# Nanobody mutations against a virion structural protein

The target is a virion structural protein: MATRPNIKLLKGVDNNVYALLNAQTGYPAVTVGAALRIQNKGGPDVYIQEGLASIEVNGGTTLTTNKQACTKSDAVGVIATCINNTIINVEVI

The starting nanobody, numbered sequentially along its chain: QVQLVESGGGLVQAGGSLRLSCAASGSISSAKQVGWYRQAPGKQRELVAAIYSNGRIDYADSVKGRFTLSRDNAKNTVYLQMNSLKPEDTAVYYCNVYSYGNYWGQGTQVTVSS

Structure prediction before any mutation:
Amino acid sequence: MATRPNIKLLKGVDNNVYALLNAQTGYPAVTVGAALRIQNKGGPDVYIQEGLASIEVNGGTTLTTNKQACTKSDAVGVIATCINNTIINVEVI
Amino acid sequence: QVQLVESGGGLVQAGGSLRLSCAASGSISSAKQVGWYRQAPGKQRELVAAIYSNGRIDYADSVKGRFTLSRDNAKNTVYLQMNSLKPEDTAVYYCNVYSYGNYWGQGTQVTVSS
Repeated sequence: MATRPNIKLLKGVDNNVYALLNAQTGYPAVTVGAALRIQNKGGPDVYIQEGLASIEVNGGTTLTTNKQACTKSDAVGVIATCINNTIINVEVI
Repeated sequence: QVQLVESGGGLVQAGGSLRLSCAASGSISSAKQVGWYRQAPGKQRELVAAIYSNGRIDYADSVKGRFTLSRDNAKNTVYLQMNSLKPEDTAVYYCNVYSYGNYWGQGTQVTVSS
């Protein structure tokens, strides 16, 4: 079973998770609103929030190393932020 | 910082057409996503159409077959051709560019009368 490649997150920006998934060449399109399982594969904390707005300080769901969270179906977007460059793994569920 | 300016919105009768334009102050050729969102009164902003860096183009189901997204990288401009407009297409339409940041225009009102 082939897994989807990790996504690089850039520090200091609102990383648009659906857009990053849909930019992966050779993998199926991901419908915006599909429920996602997101896992922090790096060391720095990752902060996740549904919607398109920037994540405020202390906002969002915190994923420490190897932790994961799922987004709801029908989210209009998913934003990920991090304090240092890192990677996440994302699967459609 | 990329600045985005939308134009082409307005009032149109149902069944009509409009073409939205979005001029970017910087290059959009390396953007990970370029497209349009819309927000109707009382609703959350939703994706209408996007072009991704790998050339993939997505449309919201409600606009497939009626709207066409395109871009002109030399002019740093994004277009949304909207045909067969319906009253439910009434919204503020926002240009979006996601690259090293997530940039939004100020929005252009599209109103479709029955």

All structures and binding effects here are computed, not measured, so they may be mistaken.

## R56K

Per the model, binding moves downward after R56K. In the starting design, R56 in CDR2 hydrogen bonds to the backbone of target N22 and Y27 and rests against A29. The lysine mutant cannot be placed reliably. Both side chains are positive, so charge alone is apparently not enough here.

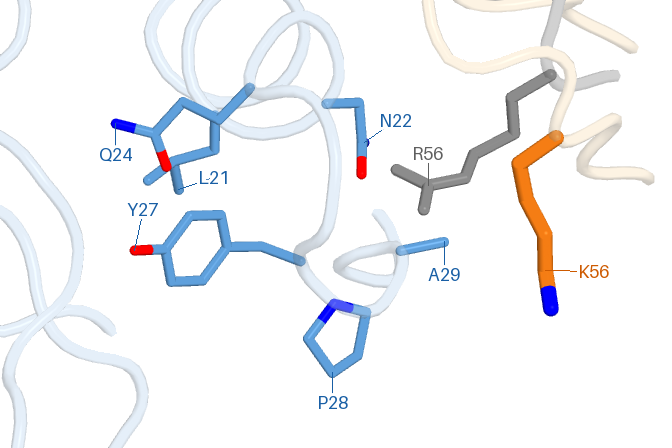
R56K near target N22, Y27 and A29, with the old side chain gray, the new one orange and target residues blue. Each close-up shows one of several predicted models, with close polar atoms joined by dashes; the text goes by what most predictions agree on, which may be fewer bonds.

## N54D

Carrying N54D, the nanobody badly underperforms the parent in predicted binding. N54 in CDR2 hydrogen bonds to the backbone of target N22 and touches A23, while the mutant has no dependable placement. A negative charge may sit poorly beside the target's backbone carbonyls.

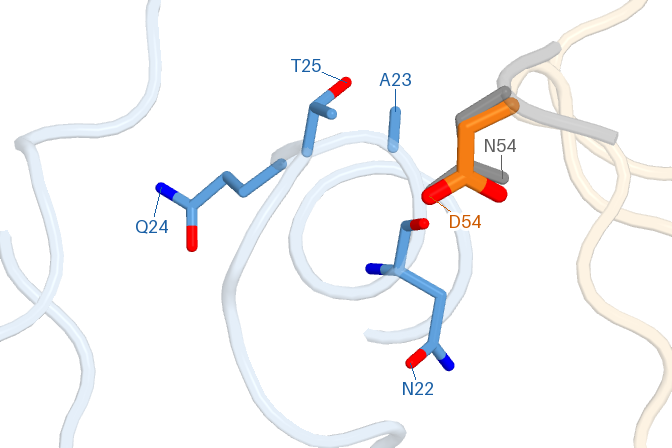
N54D beside target N22, A23 and T25.

## N54G

The computed binding call for N54G is a large gain, and this mutant becomes the parent. Glycine gives up the asparagine's contacts and only grazes target T25. Elsewhere, binder Y37 and Y98 gain hydrogen bonds to target N16 and N15 respectively, and binder Q44 meets target V76. Removing the side chain may let CDR2 relax and the whole nanobody seat better.

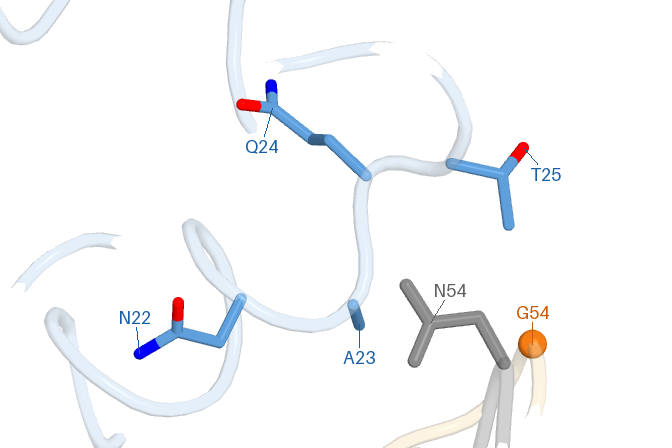
N54G with target N22, A23 and T25.

## Y52F

The Y52F mutant is predicted to bind far worse. Either ring at this CDR2 position lies against target A19 and N22, so the local contacts don't explain the drop. Farther away, binder Y37, R56 and Y98 lose hydrogen bonds to target N16, the Y27 backbone and N15, respectively. Binder Q33 gains one to target N16, and binder W104 touches target L52. The hydroxyl may help set how the nanobody sits.

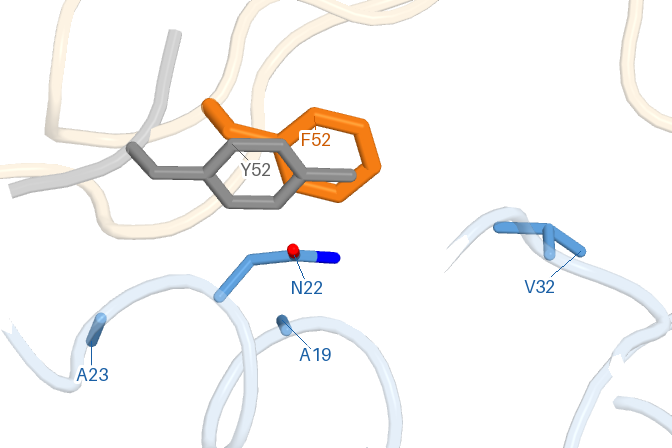
Y52F next to target A19, N22 and A23.

## N102Y

Modelled binding falls steeply after N102Y. The parent's N102, in CDR3, nestles against target D14 and hydrogen bonds to its backbone. With tyrosine, the model finds no convincing arrangement. A bulky ring probably cannot reproduce a short amide's fit against this loop.

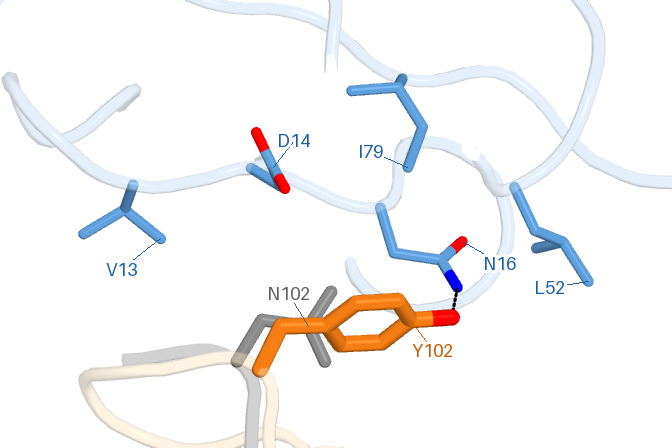
N102Y near target V13, D14 and N16.

## Y98R

With Y98R, the binder is expected to fall far short of the parent. Y98 in CDR3 covers target N15, N16, A19 and L20, hydrogen bonding to N15 and the N16 backbone. The arginine mutant's position is uncertain, but a flexible, charged chain is plausibly a poor substitute for a ring on this partly hydrophobic patch.

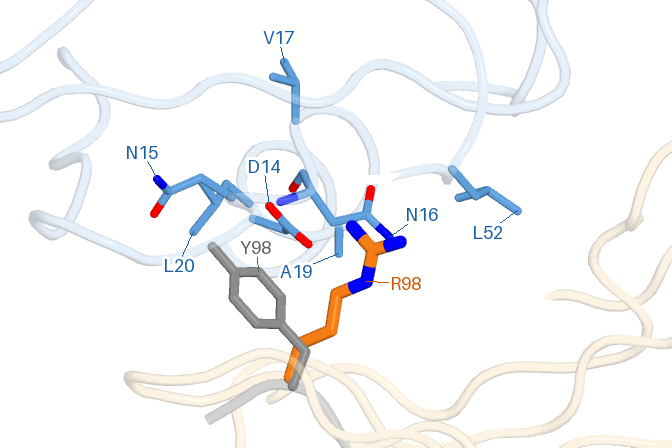
Y98R laid onto the parent's pose, with target N15, N16, A19 and L20.

## Y52S

The prediction for Y52S is a large loss of binding. Serine removes the ring that leans on target A19 and N22, and no trustworthy complex emerges. A hydroxyl on so short a side chain evidently cannot stand in for tyrosine.

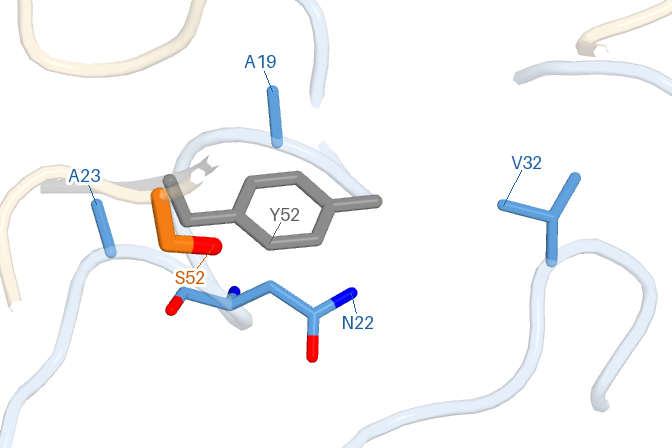
Y52S superposed on the parent's pose, near target A19 and N22.

## Y52H

The Y52H mutant binds much worse in the model. Histidine offers a smaller, more polar ring where tyrosine meets target A19 and N22, and its placement is unresolved. Together with phenylalanine and serine, this suggests the position needs both tyrosine's ring and its hydroxyl.

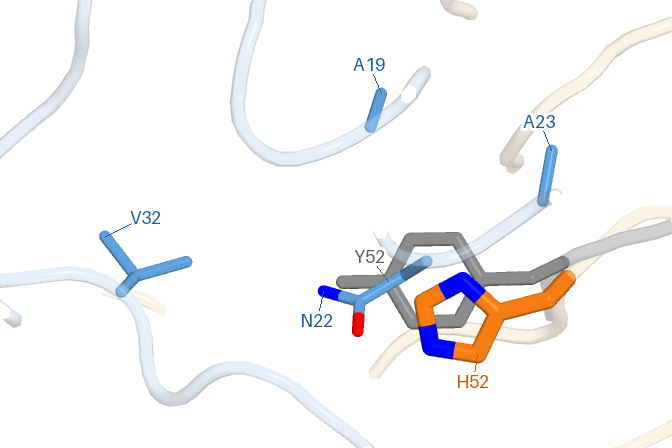
Y52H alongside target A19, N22 and A23.

## Y98F

Predicted binding moves upward after Y98F, which is carried into the parent. Phenylalanine still covers target N15, N16, A19 and L20, though the hydrogen bonds to N15 and the N16 backbone go. Binder K32 also reaches target A23. The ring appears to be what matters, and the hydroxyl's bonds may not repay the cost of taking it out of water.

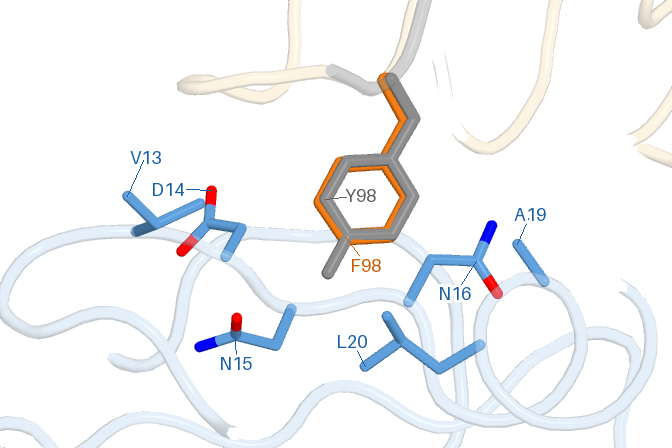
Y98F with target N15, N16, A19 and L20.

## N102Q

The nanobody carrying N102Q trails the parent by a wide margin in computed binding. Glutamine hydrogen bonds to target N16 and abandons D14, while binder Y37 loses its own bond to target N16. One extra methylene seems to put the amide out of register, which fits tyrosine also being too large.

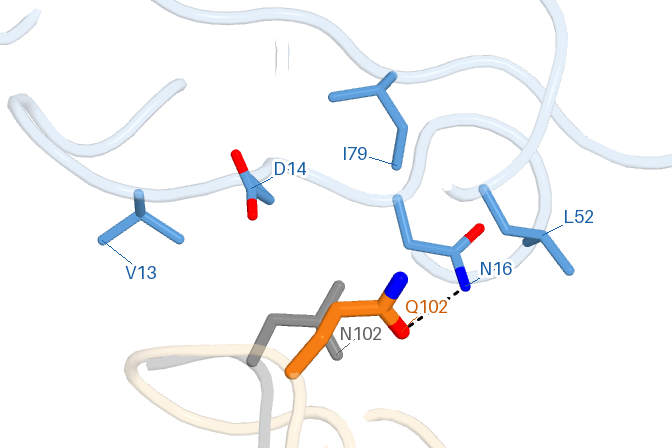
N102Q beside target D14 and N16.

## F98L

For F98L, the modelled verdict is a large loss. The ring spanning target N15, N16, A19 and L20 gives way to a smaller, branched group, and the complex becomes uncertain. Hydrophobicity alone seems insufficient, since only the broad, flat side chains have done well here.

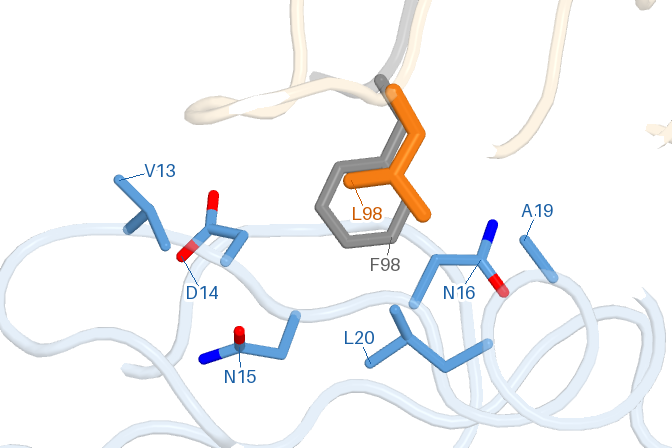
F98L near target N15, N16, A19 and L20.

## K32Y

The K32Y mutant is predicted to bind better and takes over as parent. In CDR1, tyrosine contacts the same target residues as lysine, L20 and A23, and binder S53 now touches target A23 too. A neutral ring likely covers this nonpolar helix face better than a flexible chain with a charged tip.

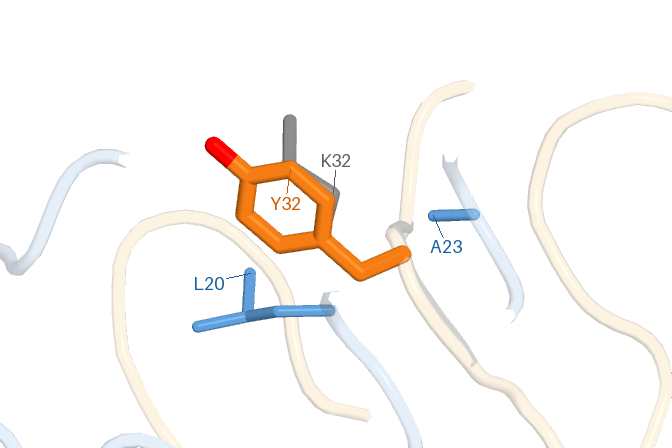
K32Y with target L20 and A23.

## Y32S

According to the model, binding drops sharply after Y32S. Serine merely brushes target A19 and L20, leaving A23. Binder S53 also leaves target A23, F98 leaves target N15, and Y37 loses its hydrogen bond to target N16. New contacts, from binder R56, F98 and N102 to target N22, I79 and the L52 backbone respectively, don't compensate. Serine is probably too small to brace the nanobody against the helix.

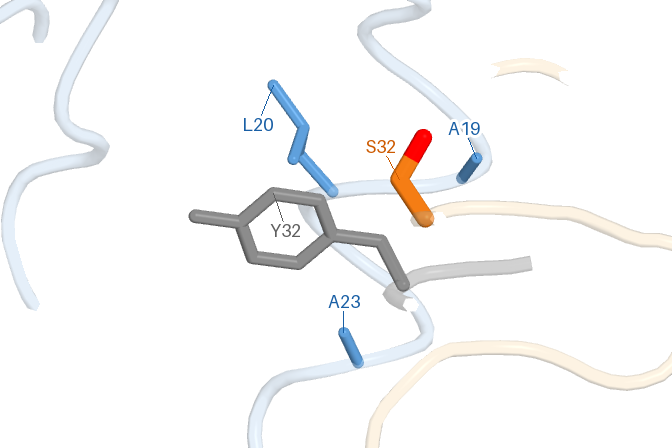
Y32S next to target A19, L20 and A23.

## S53D

With S53D, the binder roughly matches the parent in predicted binding, and the parent keeps its serine. Both residues at this CDR2 position touch target A23, and the other contacts hold. The carboxylate may stay exposed to water, where it costs little and adds little.

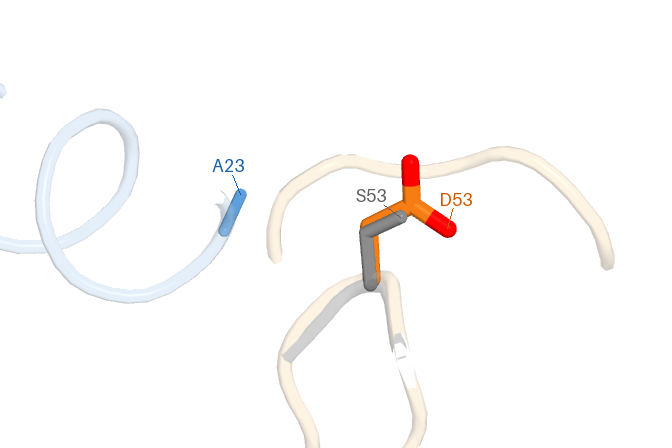
S53D beside target A23.

## S99I

The computed call for S99I is a heavy loss of binding. S99 in CDR3 only skims target L10, and isoleucine makes no lasting contact. Binder Y32 loses target A23, while binder Y37 and N102 lose their hydrogen bonds to target N16 and the D14 backbone. A bulky, β-branched residue may distort CDR3 and unsettle the surrounding interface.

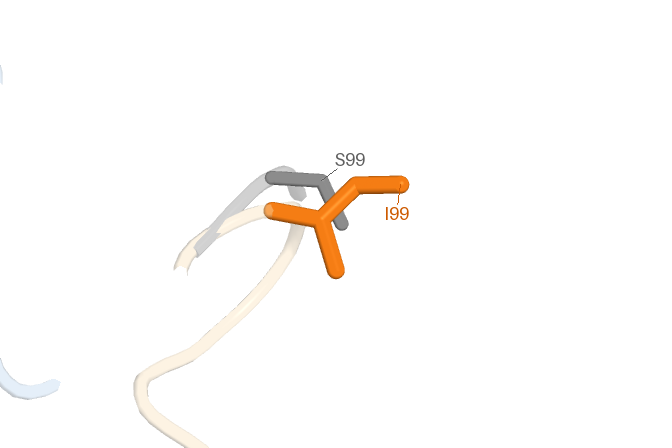
S99I, with no target residue close enough to draw.

## Q33K

The Q33K mutant is expected to bind far worse. Q33 in CDR1 rests on target A19, whereas lysine forms a salt bridge with target D14 and a hydrogen bond to the G12 backbone. Those contacts belong to a different docking arrangement, suggesting that lysine is poorly accommodated in the original one.

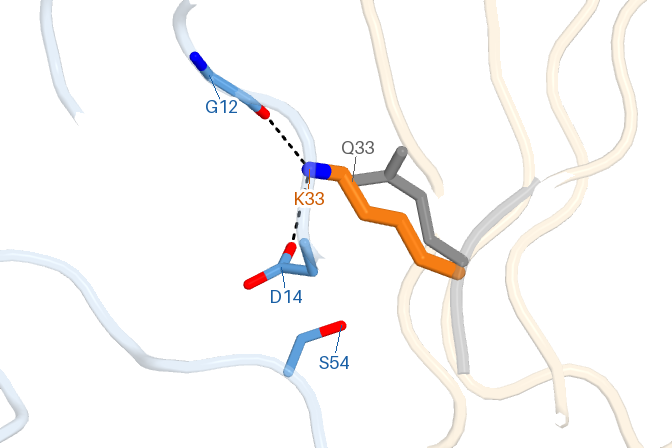
Q33K with the parent laid onto the mutant's pose, near target G12, D14 and S54.

## Y32R

Modelled binding goes down steeply after Y32R. Arginine keeps target L20 and reaches L10 but lets go of A23, as does binder S53. Like lysine, it is long and charged, and it seems to suit this nonpolar surface less well than tyrosine.

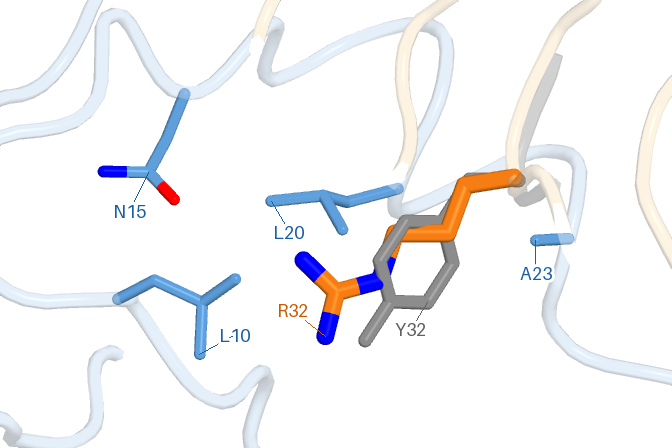
Y32R with target L10, L20 and A23.

## R56L

Carrying R56L, the nanobody is about level with the parent in predicted binding, so arginine stays. Leucine trades the hydrogen bonds to the backbone of target N22 and Y27 for packing against N22, and it keeps A29. Binder S53 loses target A23. Nonpolar contact can apparently replace those bonds, whereas lysine, tried in the starting design, may supply neither well.

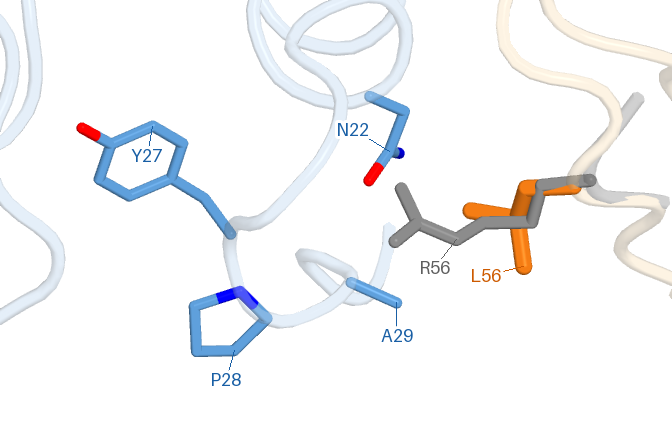
R56L near target N22, Y27 and A29.

## What this target wants from a binder

The best design carries K32Y, N54G and Y98F. It is predicted to bind far better than the starting nanobody, and the model is confident in its interface.

Its sequence is: QVQLVESGGGLVQAGGSLRLSCAASGSISSAYQVGWYRQAPGKQRELVAAIYSGGRIDYADSVKGRFTLSRDNAKNTVYLQMNSLKPEDTAVYYCNVFSYGNYWGQGTQVTVSS

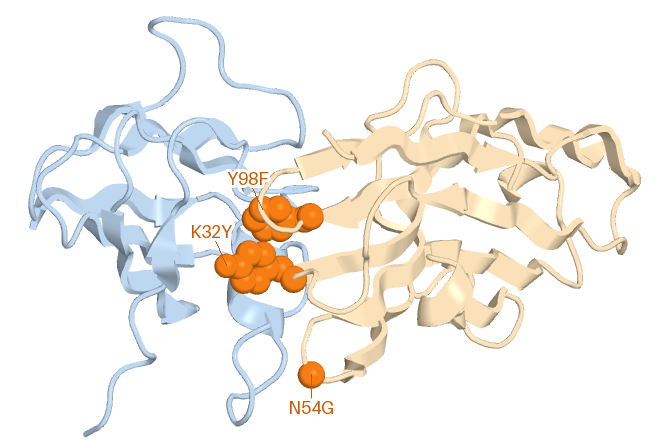
The final complex, with the target pale blue, the binder pale orange and side chains that differ from the start as orange spheres.

The predictions favor aromatic coverage of the target's helical surface at A19, L20, N22 and A23. Binder position 32 does best with tyrosine, 52 with tyrosine complete with its hydroxyl, and 98 with phenylalanine, which also covers target N15 and N16.

Around those rings, the model prefers glycine at binder 54, serine at 99, glutamine at 33 against target A19, and asparagine at 102 for the target's D14 backbone. Position 56 accepts arginine or leucine, and 53 serine or aspartate. Framework Y37, Q44 and R45 between them reach target N16, L52 and V76, though none is tested by mutation.

The predictions argue against small, aliphatic or charged replacements for the rings, extra bulk at binder 99 or 102, aspartate at 54, and lysine at 33 or 56. They favor preserving the overall fit, even at the price of an individual hydrogen bond or salt bridge.